# Side-chain replacements in a nanobody against a UPF0175 family protein

Target, a UPF0175 family protein: METVVSCRLDKQVLEFLEKYSDELHTNRGKLLRELVNEGRKMIAIEMYKHGKASIGKAAAIAGMSLSEMMDLLANFGVKSNLDVEDFRESLMNTDKLID

Starting nanobody (both chains numbered sequentially): QVQLQESGGGLVQAGGSLTLSCAVSGLTVRVYGTGWFRQAPGKEREFVAAIFWDEGSTYYTDSVKGRFTISRDNAKNTVFLQMNSLKPEDTAVYYCAALAPRRGGSDSVSDLQPYWGQGTQVTVSS

In silico complex, binder last:
């Protein structure tokens, strides 16, 4: 279910939305939604990079699958925070899975 | 169907070298990590080396550091283990193993699955 949210945007942001919605053959609302979704990805990357989120949590923040999140992080050159012991245990002991 | 196939094993004299290969097929998504494990007769399977999805994070068990190098060729979806200065103690069946998201396109919360190869024999004679 969608809902309406209101926020105040400054003139420069509105001019950006208008110019690039025309250029991309879309409308301001649709462009804004796309920008918010891209912003979610940037938040997820930053939280993972700084140890504030696991890769599973980062994927949830970004609204993507784990494999998509790995691709995103790799494309941004982000290094894995994985504990090698957890990796070993996940492969040798099926009772423990990496989040 | 995801399959891991090891190759490159064989008989080699102490001080020699071998390169093991692990080809991954049936997987269209990025592997979380790939590792090599080995099992000598009468012993438990032990970790040897791993390489992770970021391709720069590698880890080695102490007994192989400086002698073994793990690397990856993403174009061929293949992981290699270069084994130098081999010792009789390195004699074992070497297994490739990978941890990867479940095949089938599930977009649910992370769901990593283990996959194992069949193993390749490495024998180091004195």
């Amino acid at each position: 279910m969608e809902t309406v949210v209101s926020c105040r945007l400054d003139k420069q942001v509105l001019e950006f939305l208008e110019k690039y919605s025309d250029e991309l053959h879309t409308n301001r609302g649709k462009l804004l939604r796309e920008l918010v979704n891209e912003g979610r990805k940037m938040i997820a990357i930053e939280m993972y990079k700084h140890g504030k989120a696991s890769i599973g949590k980062a994927a949830a923040i970004a609204g993507m699958s784990l494999s998509e999140m790995m691709d995103l992080l790799a494309n941004f050159g982000v290094k894995s925070n994985l504990d090698v012991e957890d990796f070993r245990e996940s492969l040798m002991n099926t009772d423990k899975l990496i989040d | 169907q995801v399959q891991l196939q090891e190759s490159g094993g064989g008989l080699v004299q102490a001080g020699g070298s071998l390169t093991l290969s692990c080809a991954v097929s049936g997987l269209t998504v990025r592997v979380y990590g790939t590792g090599w494990f080995r099992q000598a007769p009468g012993k438990e399977r032990e970790f040897v080396a791993a390489i992770f999805w970021d391709e720069g994070s590698t880890y080695y068990t102490d007994s192989v550091k400086g002698r073994f190098t793990i690397s990856r060729d993403n174009a061929k979806n293949t992981v290699f283990l270069q084994m130098n200065s081999l010792k009789p103690e390195d004699t074992a069946v070497y297994y490739c193993a990978a941890l990867a998201p479940r095949r089938g396109g599930s977009d649910s919360v992370s769901d990593l699955q283990p996959y194992w190869g069949q193993g390749t024999q490495v024998t180091v004679s004195s």

All structures and effects on binding described here were predicted by computation, and none was measured.

Step 1. Judged against the starting nanobody, the first template for replacements, Asp54Phe conferred essentially no change in predicted binding. In CDR2, Asp54 had rested against target Lys79 and Ser80 and hydrogen-bonded to the Ser80 backbone. Phenylalanine gave up that bond but reached target Tyr48, Met70 and Leu73, while the binder's Trp53 lost touch with Leu73 and Ser80. The neighboring rings may have competed for one surface, offsetting the gains. The template was kept.

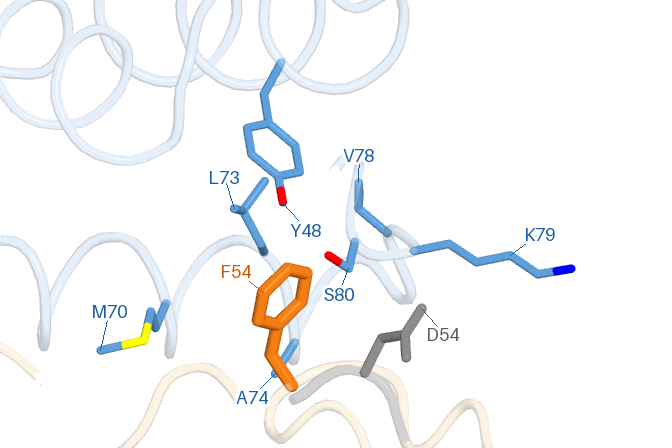
Asp54Phe near target Tyr48, Met70, Leu73 and Ser80, with the old side chain gray, the new one orange and target residues blue. Each close-up shows one of several predicted models, with close polar atoms joined by dashes; the text counts only contacts that most of the models share.

Step 2. Modeling suggested that, upon Trp53Gln + Leu99Thr + Ser110Asp, the binder lost affinity. Trp53 had covered target Tyr48, Met70, Leu73, Ala74 and Ser80, while Leu99 in CDR3 had lain against target Phe87, Ser90 and Leu91. Binder Ser110 had no stable contact. The variant could not be placed reliably and was dropped. Putting polar side chains on two largely hydrophobic patches was a plausible cause, though the replacements were not tested separately.

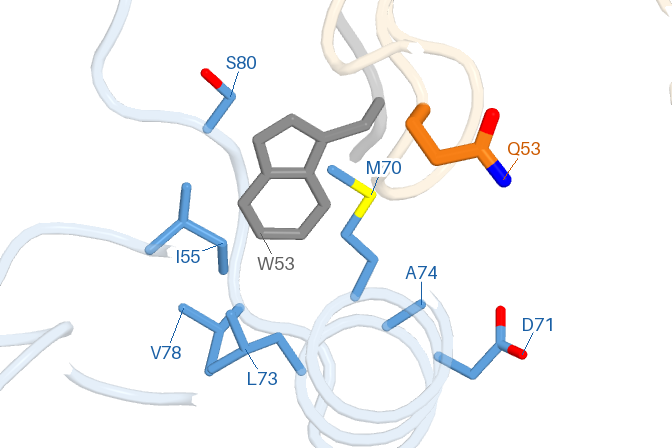
Trp53Gln with target Met70, Leu73, Ala74 and Ser80.

Step 3. The Arg30Lys + Phe52Leu + Ser57Leu variant was predicted to be a worse binder than the template. Arg30 in CDR1 had leaned on target Met70 and formed a salt bridge with Asp71. In CDR2, Phe52 had contacted target Ser80, Leu82 and Phe87, whereas Ser57 only grazed the target. Lysine preserves charge and leucine preserves hydrophobicity, but neither preserves shape, which may have mattered. No dependable binding mode emerged, and the template stayed.

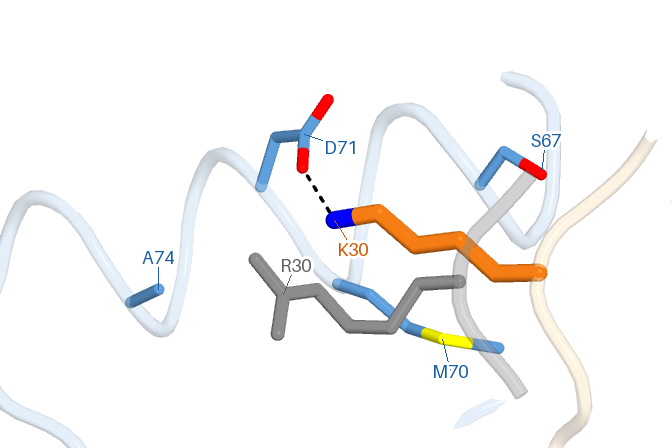
Arg30Lys with target Ser67, Met70, Asp71 and Ala74.

Step 4. The sequence containing Arg30Tyr + Ser57Leu + Ser106Asp was expected to bind more loosely. Tyrosine could not reproduce the salt bridge to target Asp71, while the two binder serines had offered little or no contact. Losing the charge pair was one possible reason, but Ser57Leu was also shared with the previous variant. The complex was too uncertain to separate these explanations, and nothing was carried forward.

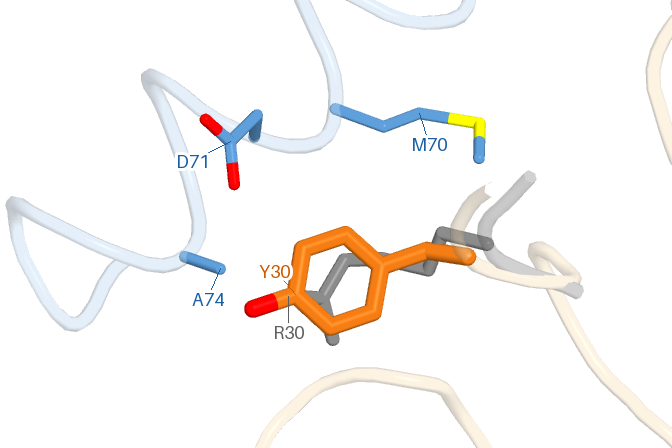
Arg30Tyr with target Met70, Asp71 and Ala74.

Step 5. Computationally, the binder carrying Ala50Met + Trp53Val + Tyr59Phe + Leu112Tyr bound unfavorably compared with the template. Binder Ala50 had touched target Phe87, Tyr59 had touched target Val84, and Leu112 had reached target Leu66 and Ile98. Methionine may have crowded the space beside Phe87, and valine was probably too short to span the patch under Trp53. With no reliable complex to inspect, both ideas remained inferences, and the variant was set aside.

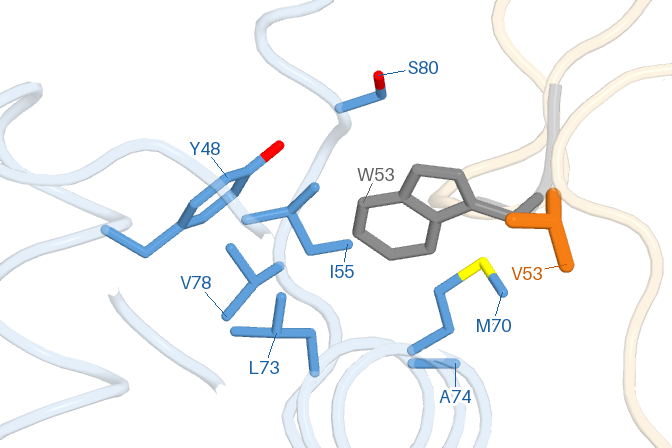
Trp53Val laid onto the template's pose, with target Tyr48, Met70, Leu73 and Ala74.

Step 6. Judged against the template, Trp53Phe conferred improved predicted binding. The smaller ring let go of target Ala74 but kept Tyr48, Met70, Leu73 and Ser80. Binder Tyr32 gained a hydrogen bond to target Tyr48, and Leu112 reached target Ile55, while contacts from binder Arg45 to Met92 and from Asp54 to Ser80 were reduced or lost. Phenylalanine apparently supplied enough aromatic surface for this patch while letting its neighbors settle differently. This variant became the template.

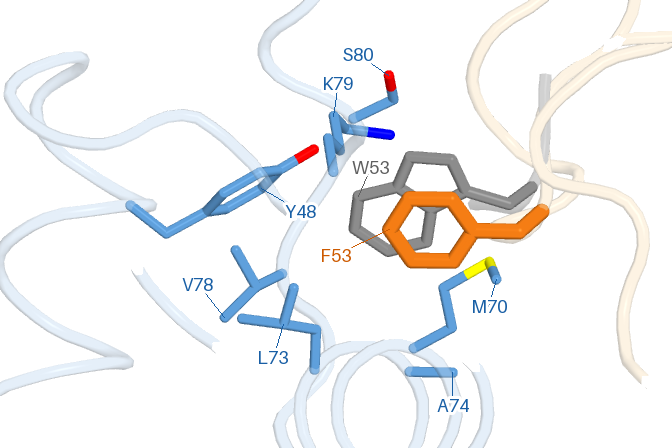
Trp53Phe with target Tyr48, Met70, Leu73 and Ser80.

Step 7. Modeling suggested that, upon Tyr32Met + Phe52Tyr + Asp107His, the binder gained affinity. Met32 in CDR1 surrendered the tyrosine's hydrogen bonds to target Tyr48 and Ser80 but still packed against Ile55, Met70 and Leu82. Tyr52 retained contact with target Ser80 and Phe87, added Leu82, and hydrogen-bonded to the backbone of Leu82, Asp83 and Val84, as an added hydroxyl allows. In CDR3, His107 reached target Ala59 and Ala60, where aspartate had made no lasting contact, and Ser106 gained a main-chain hydrogen bond to target Leu66. Credit could not be divided among the replacements, and all three entered the template.

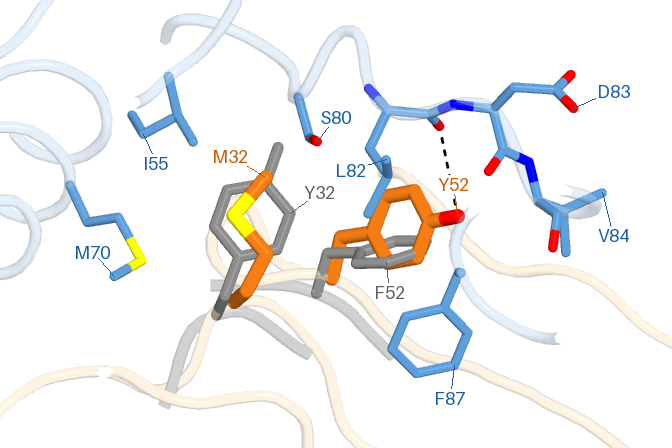
Tyr32Met + Phe52Tyr with target Ile55, Met70, Leu82, Asp83, Val84 and Phe87.

Step 8. The Gly33Arg + Thr34Pro + Asp54Ser variant was predicted to be a far worse binder than the template. Gly33 and Thr34 in CDR1 had only brushed target Phe87, and Asp54 had held the backbone of target Ser80. Arginine needs much more room than glycine, and proline restricts the main chain, so the pair may have distorted the base of the loop. The model found no convincing placement, and the template was retained.

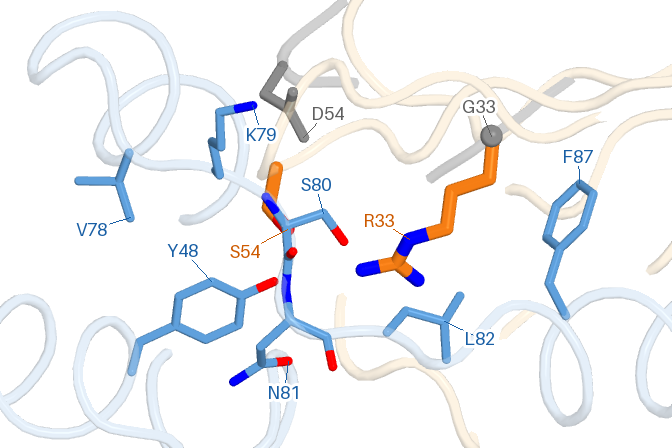
Asp54Ser and Gly33Arg laid onto the template's pose, with target Lys79, Ser80, Leu82 and Phe87.

Step 9. The sequence containing Tyr52Ile + Ser106Pro + Val109Thr bound much more loosely in the model, and its position on the target shifted. Ile52 still touched target Leu82 and Phe87 but lost Ser80 and the tyrosine's hydrogen bonds. Pro106, which has no amide hydrogen to donate, lost the main-chain bond to target Leu66, and Thr109 no longer contacted target Ile98 and Asp99. Binder Asp54 also released target Lys79 and Ser80. Weakening CDR2 and CDR3 together probably explained the decline, and the variant was discarded.

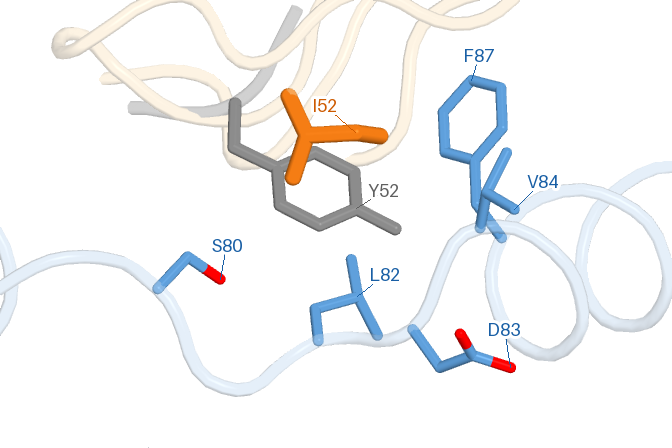
Tyr52Ile with target Ser80, Leu82, Asp83, Val84 and Phe87.

Step 10. Computationally, the binder carrying Ser110Gly bound very unfavorably compared with the template, and no trustworthy complex formed. Ser110 in CDR3 had made only glancing contact with target Leu97, so the contacts did not explain a loss this large. Glycine may have made the loop too flexible to hold its binding shape. Serine was kept.

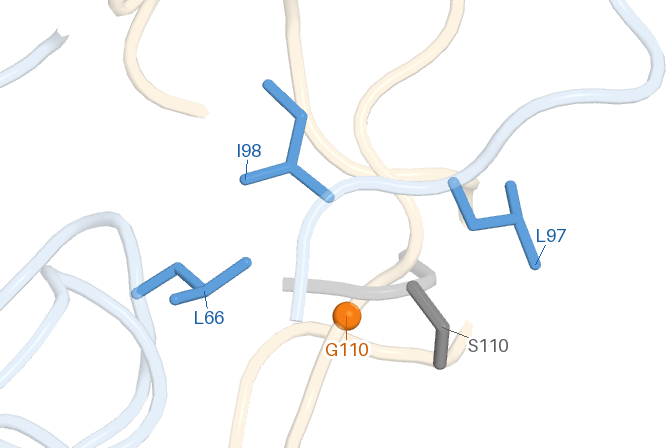
Ser110Gly laid onto the template's pose, with target Leu66, Leu97 and Ile98.

Step 11. Judged against the template, Val31Leu + Thr34Val + Ser108Gln + Val109Ala conferred greatly diminished predicted binding. The first three binder positions had lightly touched target Met70, Phe87 and Leu66, respectively, and only Val109 had packed firmly, against target Ile98 and Asp99. Alanine would shorten that reach, but such modest contacts hardly accounted for the absence of a credible complex. The template did not change.

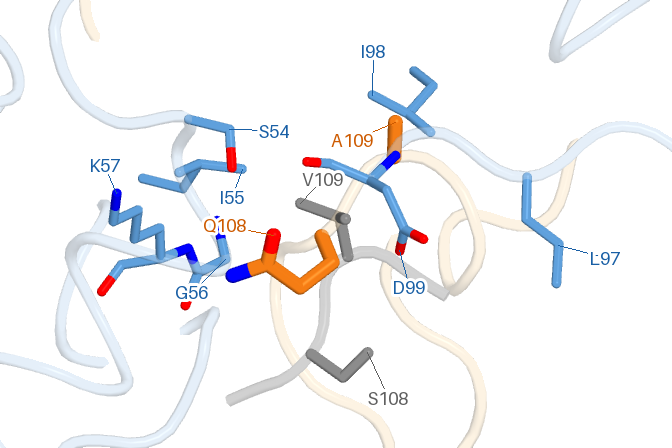
Val109Ala and Ser108Gln laid onto the template's pose, with target Gly56, Leu97, Ile98 and Asp99.

Step 12. Modeling suggested that, upon Arg30Trp + Leu99Val + Pro101Ala + His107Met, the binder lost much of its affinity. Tryptophan removed the charge that had paired with target Asp71. In CDR3, Leu99 had covered target Phe87 and Leu91, Pro101 had met Leu66 and Met70, and His107 had met Ala59 and Ala60. Smaller side chains at 99 and 101 could have left gaps over these hydrophobic surfaces. The binding mode was unresolved, and the variant was not adopted.

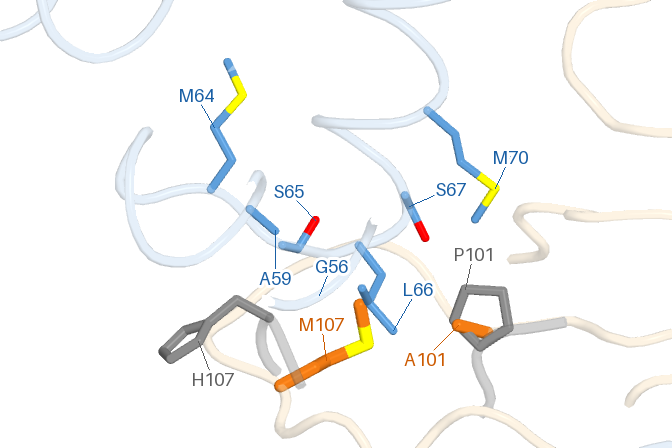
His107Met and Pro101Ala laid onto the template's pose, with target Ala59, Leu66 and Met70.

Step 13. The Val29Ile + Gly35Leu + Tyr52Arg variant was computed to be a much worse binder than the template. In CDR1, Val29 had rested on target Ser67, and Gly35 had skimmed target Phe87. Leucine may have found no room there, while arginine exchanged the ring at binder position 52 for a charged chain beside hydrophobic target Leu82 and Phe87. No reliable structure was available to test either idea, and the template stood.

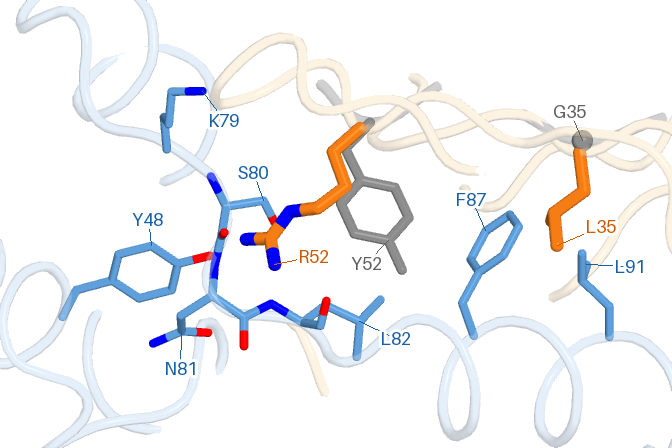
Tyr52Arg and Gly35Leu laid onto the template's pose, with target Ser80, Leu82, Phe87 and Leu91.

Step 14. The sequence containing Tyr52Phe + Phe53Leu + Val109Leu was predicted to bind far more loosely. Phe52 stayed packed against the target but, lacking the hydroxyl, made no backbone hydrogen bonds. Leu53 kept target Met70 and Ser80 while losing Tyr48 and Leu73. Leu109 left target Ile98 and Asp99, and framework Trp116 lost its bond to the backbone of target Leu91. Since Phe52 had served in earlier templates, the decline may have reflected several losses together. The variant was dropped.

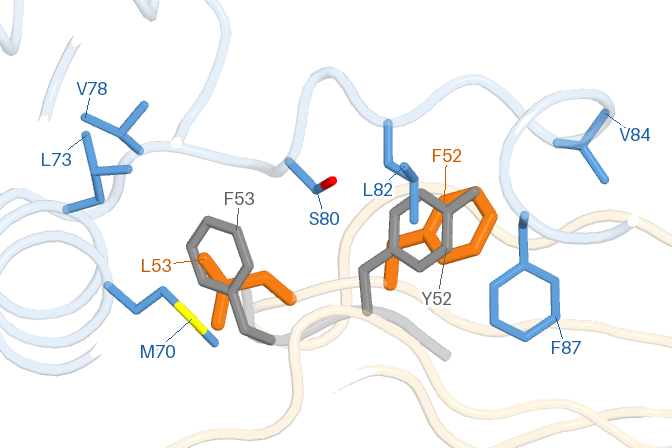
Tyr52Phe + Phe53Leu with target Met70, Leu73, Ser80, Leu82 and Phe87.

Step 15. Computationally, the binder carrying Val31Ala + Thr34Asp + Tyr59Ser + Leu112Phe bound favorably compared with the template. Ala31 and Asp34 remained marginal contacts, and Ser59 touched target Val84 as tyrosine had. The clearest difference lay in CDR3, where Leu112 had contacted only target Leu66 but Phe112 spanned Ile55, Leu66 and Met70. The broader ring plausibly filled this hydrophobic surface better, although it was never tested alone. The gain came despite the loss of binder Ser106's bond to Leu66 and Val109's contact with Ile98. All four replacements joined the template.

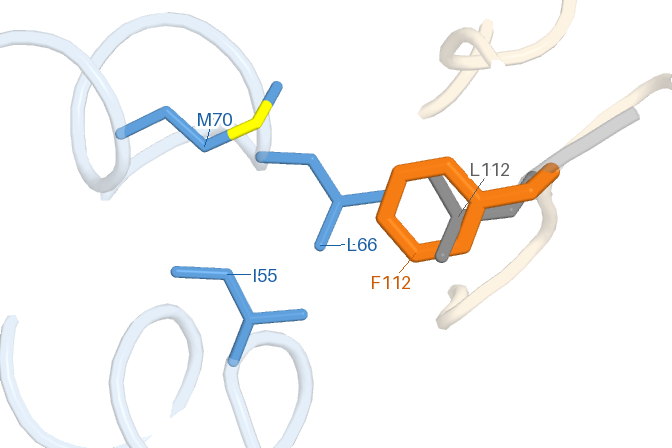
Leu112Phe with target Ile55, Leu66 and Met70.

Step 16. Judged against the template, Arg30Val + Ala50Leu + Ser59Trp + His107Leu conferred sharply diminished binding in the model. His107 had by now been hydrogen-bonding to the backbone of target Met64 and Ser65, which a leucine side chain cannot do. Valine abolished the salt bridge to target Asp71, and the larger residues at binder positions 50 and 59 may have crowded target Phe87 and Val84. The variant had no well-defined placement and was set aside.

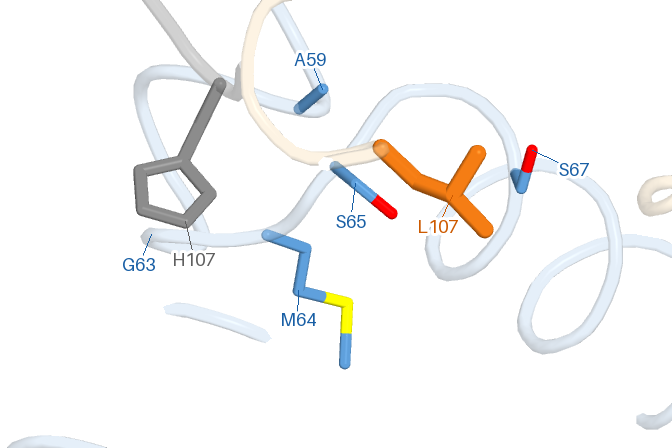
His107Leu laid onto the template's pose, with target Ala59, Met64 and Ser65.

Step 17. Modeling suggested that, upon Arg102Ile, the binder retained about the same affinity. Arg102 in CDR3 had scarcely reached target Leu97, and isoleucine made no persistent contact. The position seemed peripheral enough to tolerate a large change in chemistry. With no clear gain, the template was kept.

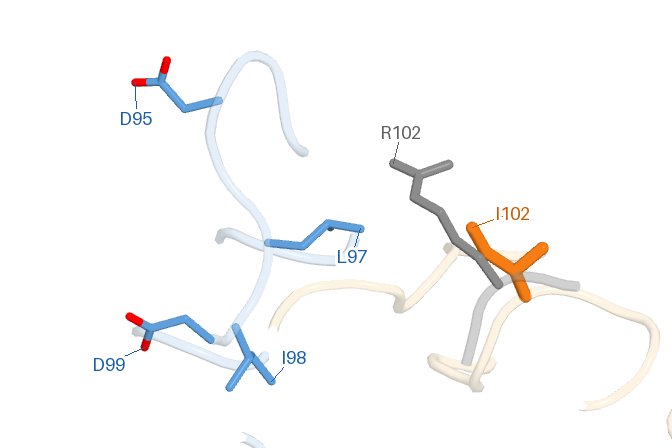
Arg102Ile with target Asp95, Leu97, Ile98 and Asp99.

Step 18. The Tyr52Lys variant was predicted to be a far worse binder than the template and could not be positioned with confidence. In this template, Tyr52 had packed against target Ser80, Leu82 and Phe87, though its earlier hydrogen bonds were no longer evident. Lysine probably lost the flat packing surface while bringing a charge into a hydrophobic site. Made alone, this replacement showed how sensitive the prediction was to position 52, and tyrosine stayed.

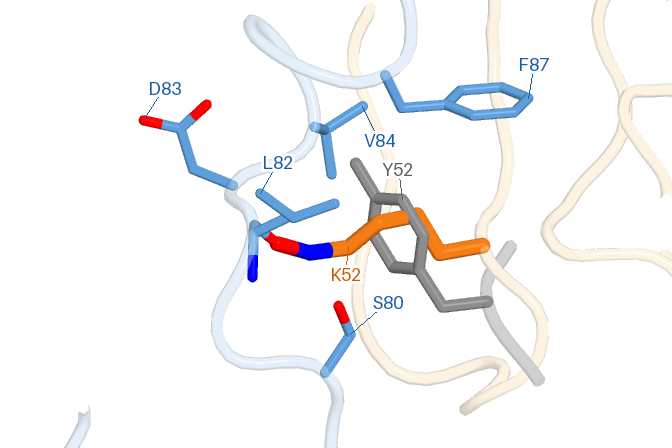
Tyr52Lys with target Ser80, Leu82, Val84 and Phe87.

The best design was the template from step 15, carrying Val31Ala + Tyr32Met + Thr34Asp + Phe52Tyr + Trp53Phe + Tyr59Ser + Asp107His + Leu112Phe. It was predicted to bind far better than the starting nanobody, with moderate confidence in the modeled interface.

Its sequence: QVQLQESGGGLVQAGGSLTLSCAVSGLTVRAMGDGWFRQAPGKEREFVAAIYFDEGSTSYTDSVKGRFTISRDNAKNTVFLQMNSLKPEDTAVYYCAALAPRRGGSHSVSDFQPYWGQGTQVTVSS

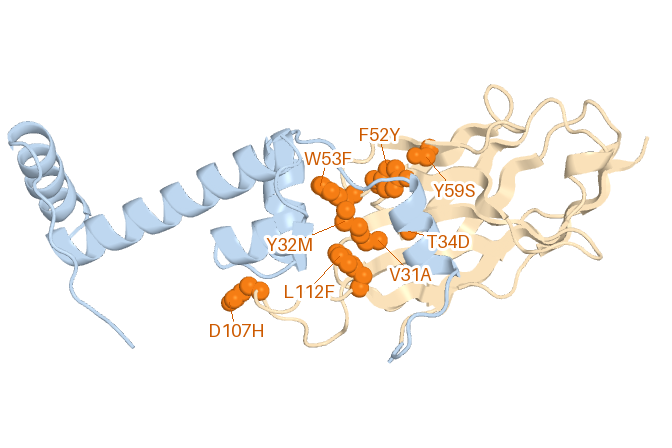
The final complex, with the target pale blue, the binder pale orange and side chains differing from the start as orange spheres.

Overall, the predictions favored hydrophobic coverage of two target surfaces. Around target Met70, the preferred binder residues were Phe53 reaching Tyr48 and Leu73, Phe112 reaching Ile55 and Leu66, and Met32 and Pro101 alongside. Of these choices, only phenylalanine over tryptophan at 53 was isolated. Along target Leu82 to Met92, the predictions favored an aromatic ring at binder position 52, tyrosine in the best design, with a small Ala50 and with Leu99. Framework Phe37, Phe47 and Trp116 completed that surface. Polar anchors accompanied the packing: binder Arg30 paired with target Asp71, Asp54 bonded to the Ser80 backbone, and His107 bonded to the Met64 and Ser65 backbone. Of these, Asp54 could be traded for phenylalanine in the starting design without a clear change.

The predictions argued most directly against lysine at binder position 52 and glycine at 110. On the weaker evidence of combined replacements, they also disfavored other nonaromatic residues at 52 or 53, replacing Arg30, shrinking Leu99, and adding bulk at Gly33, Gly35 or Ala50.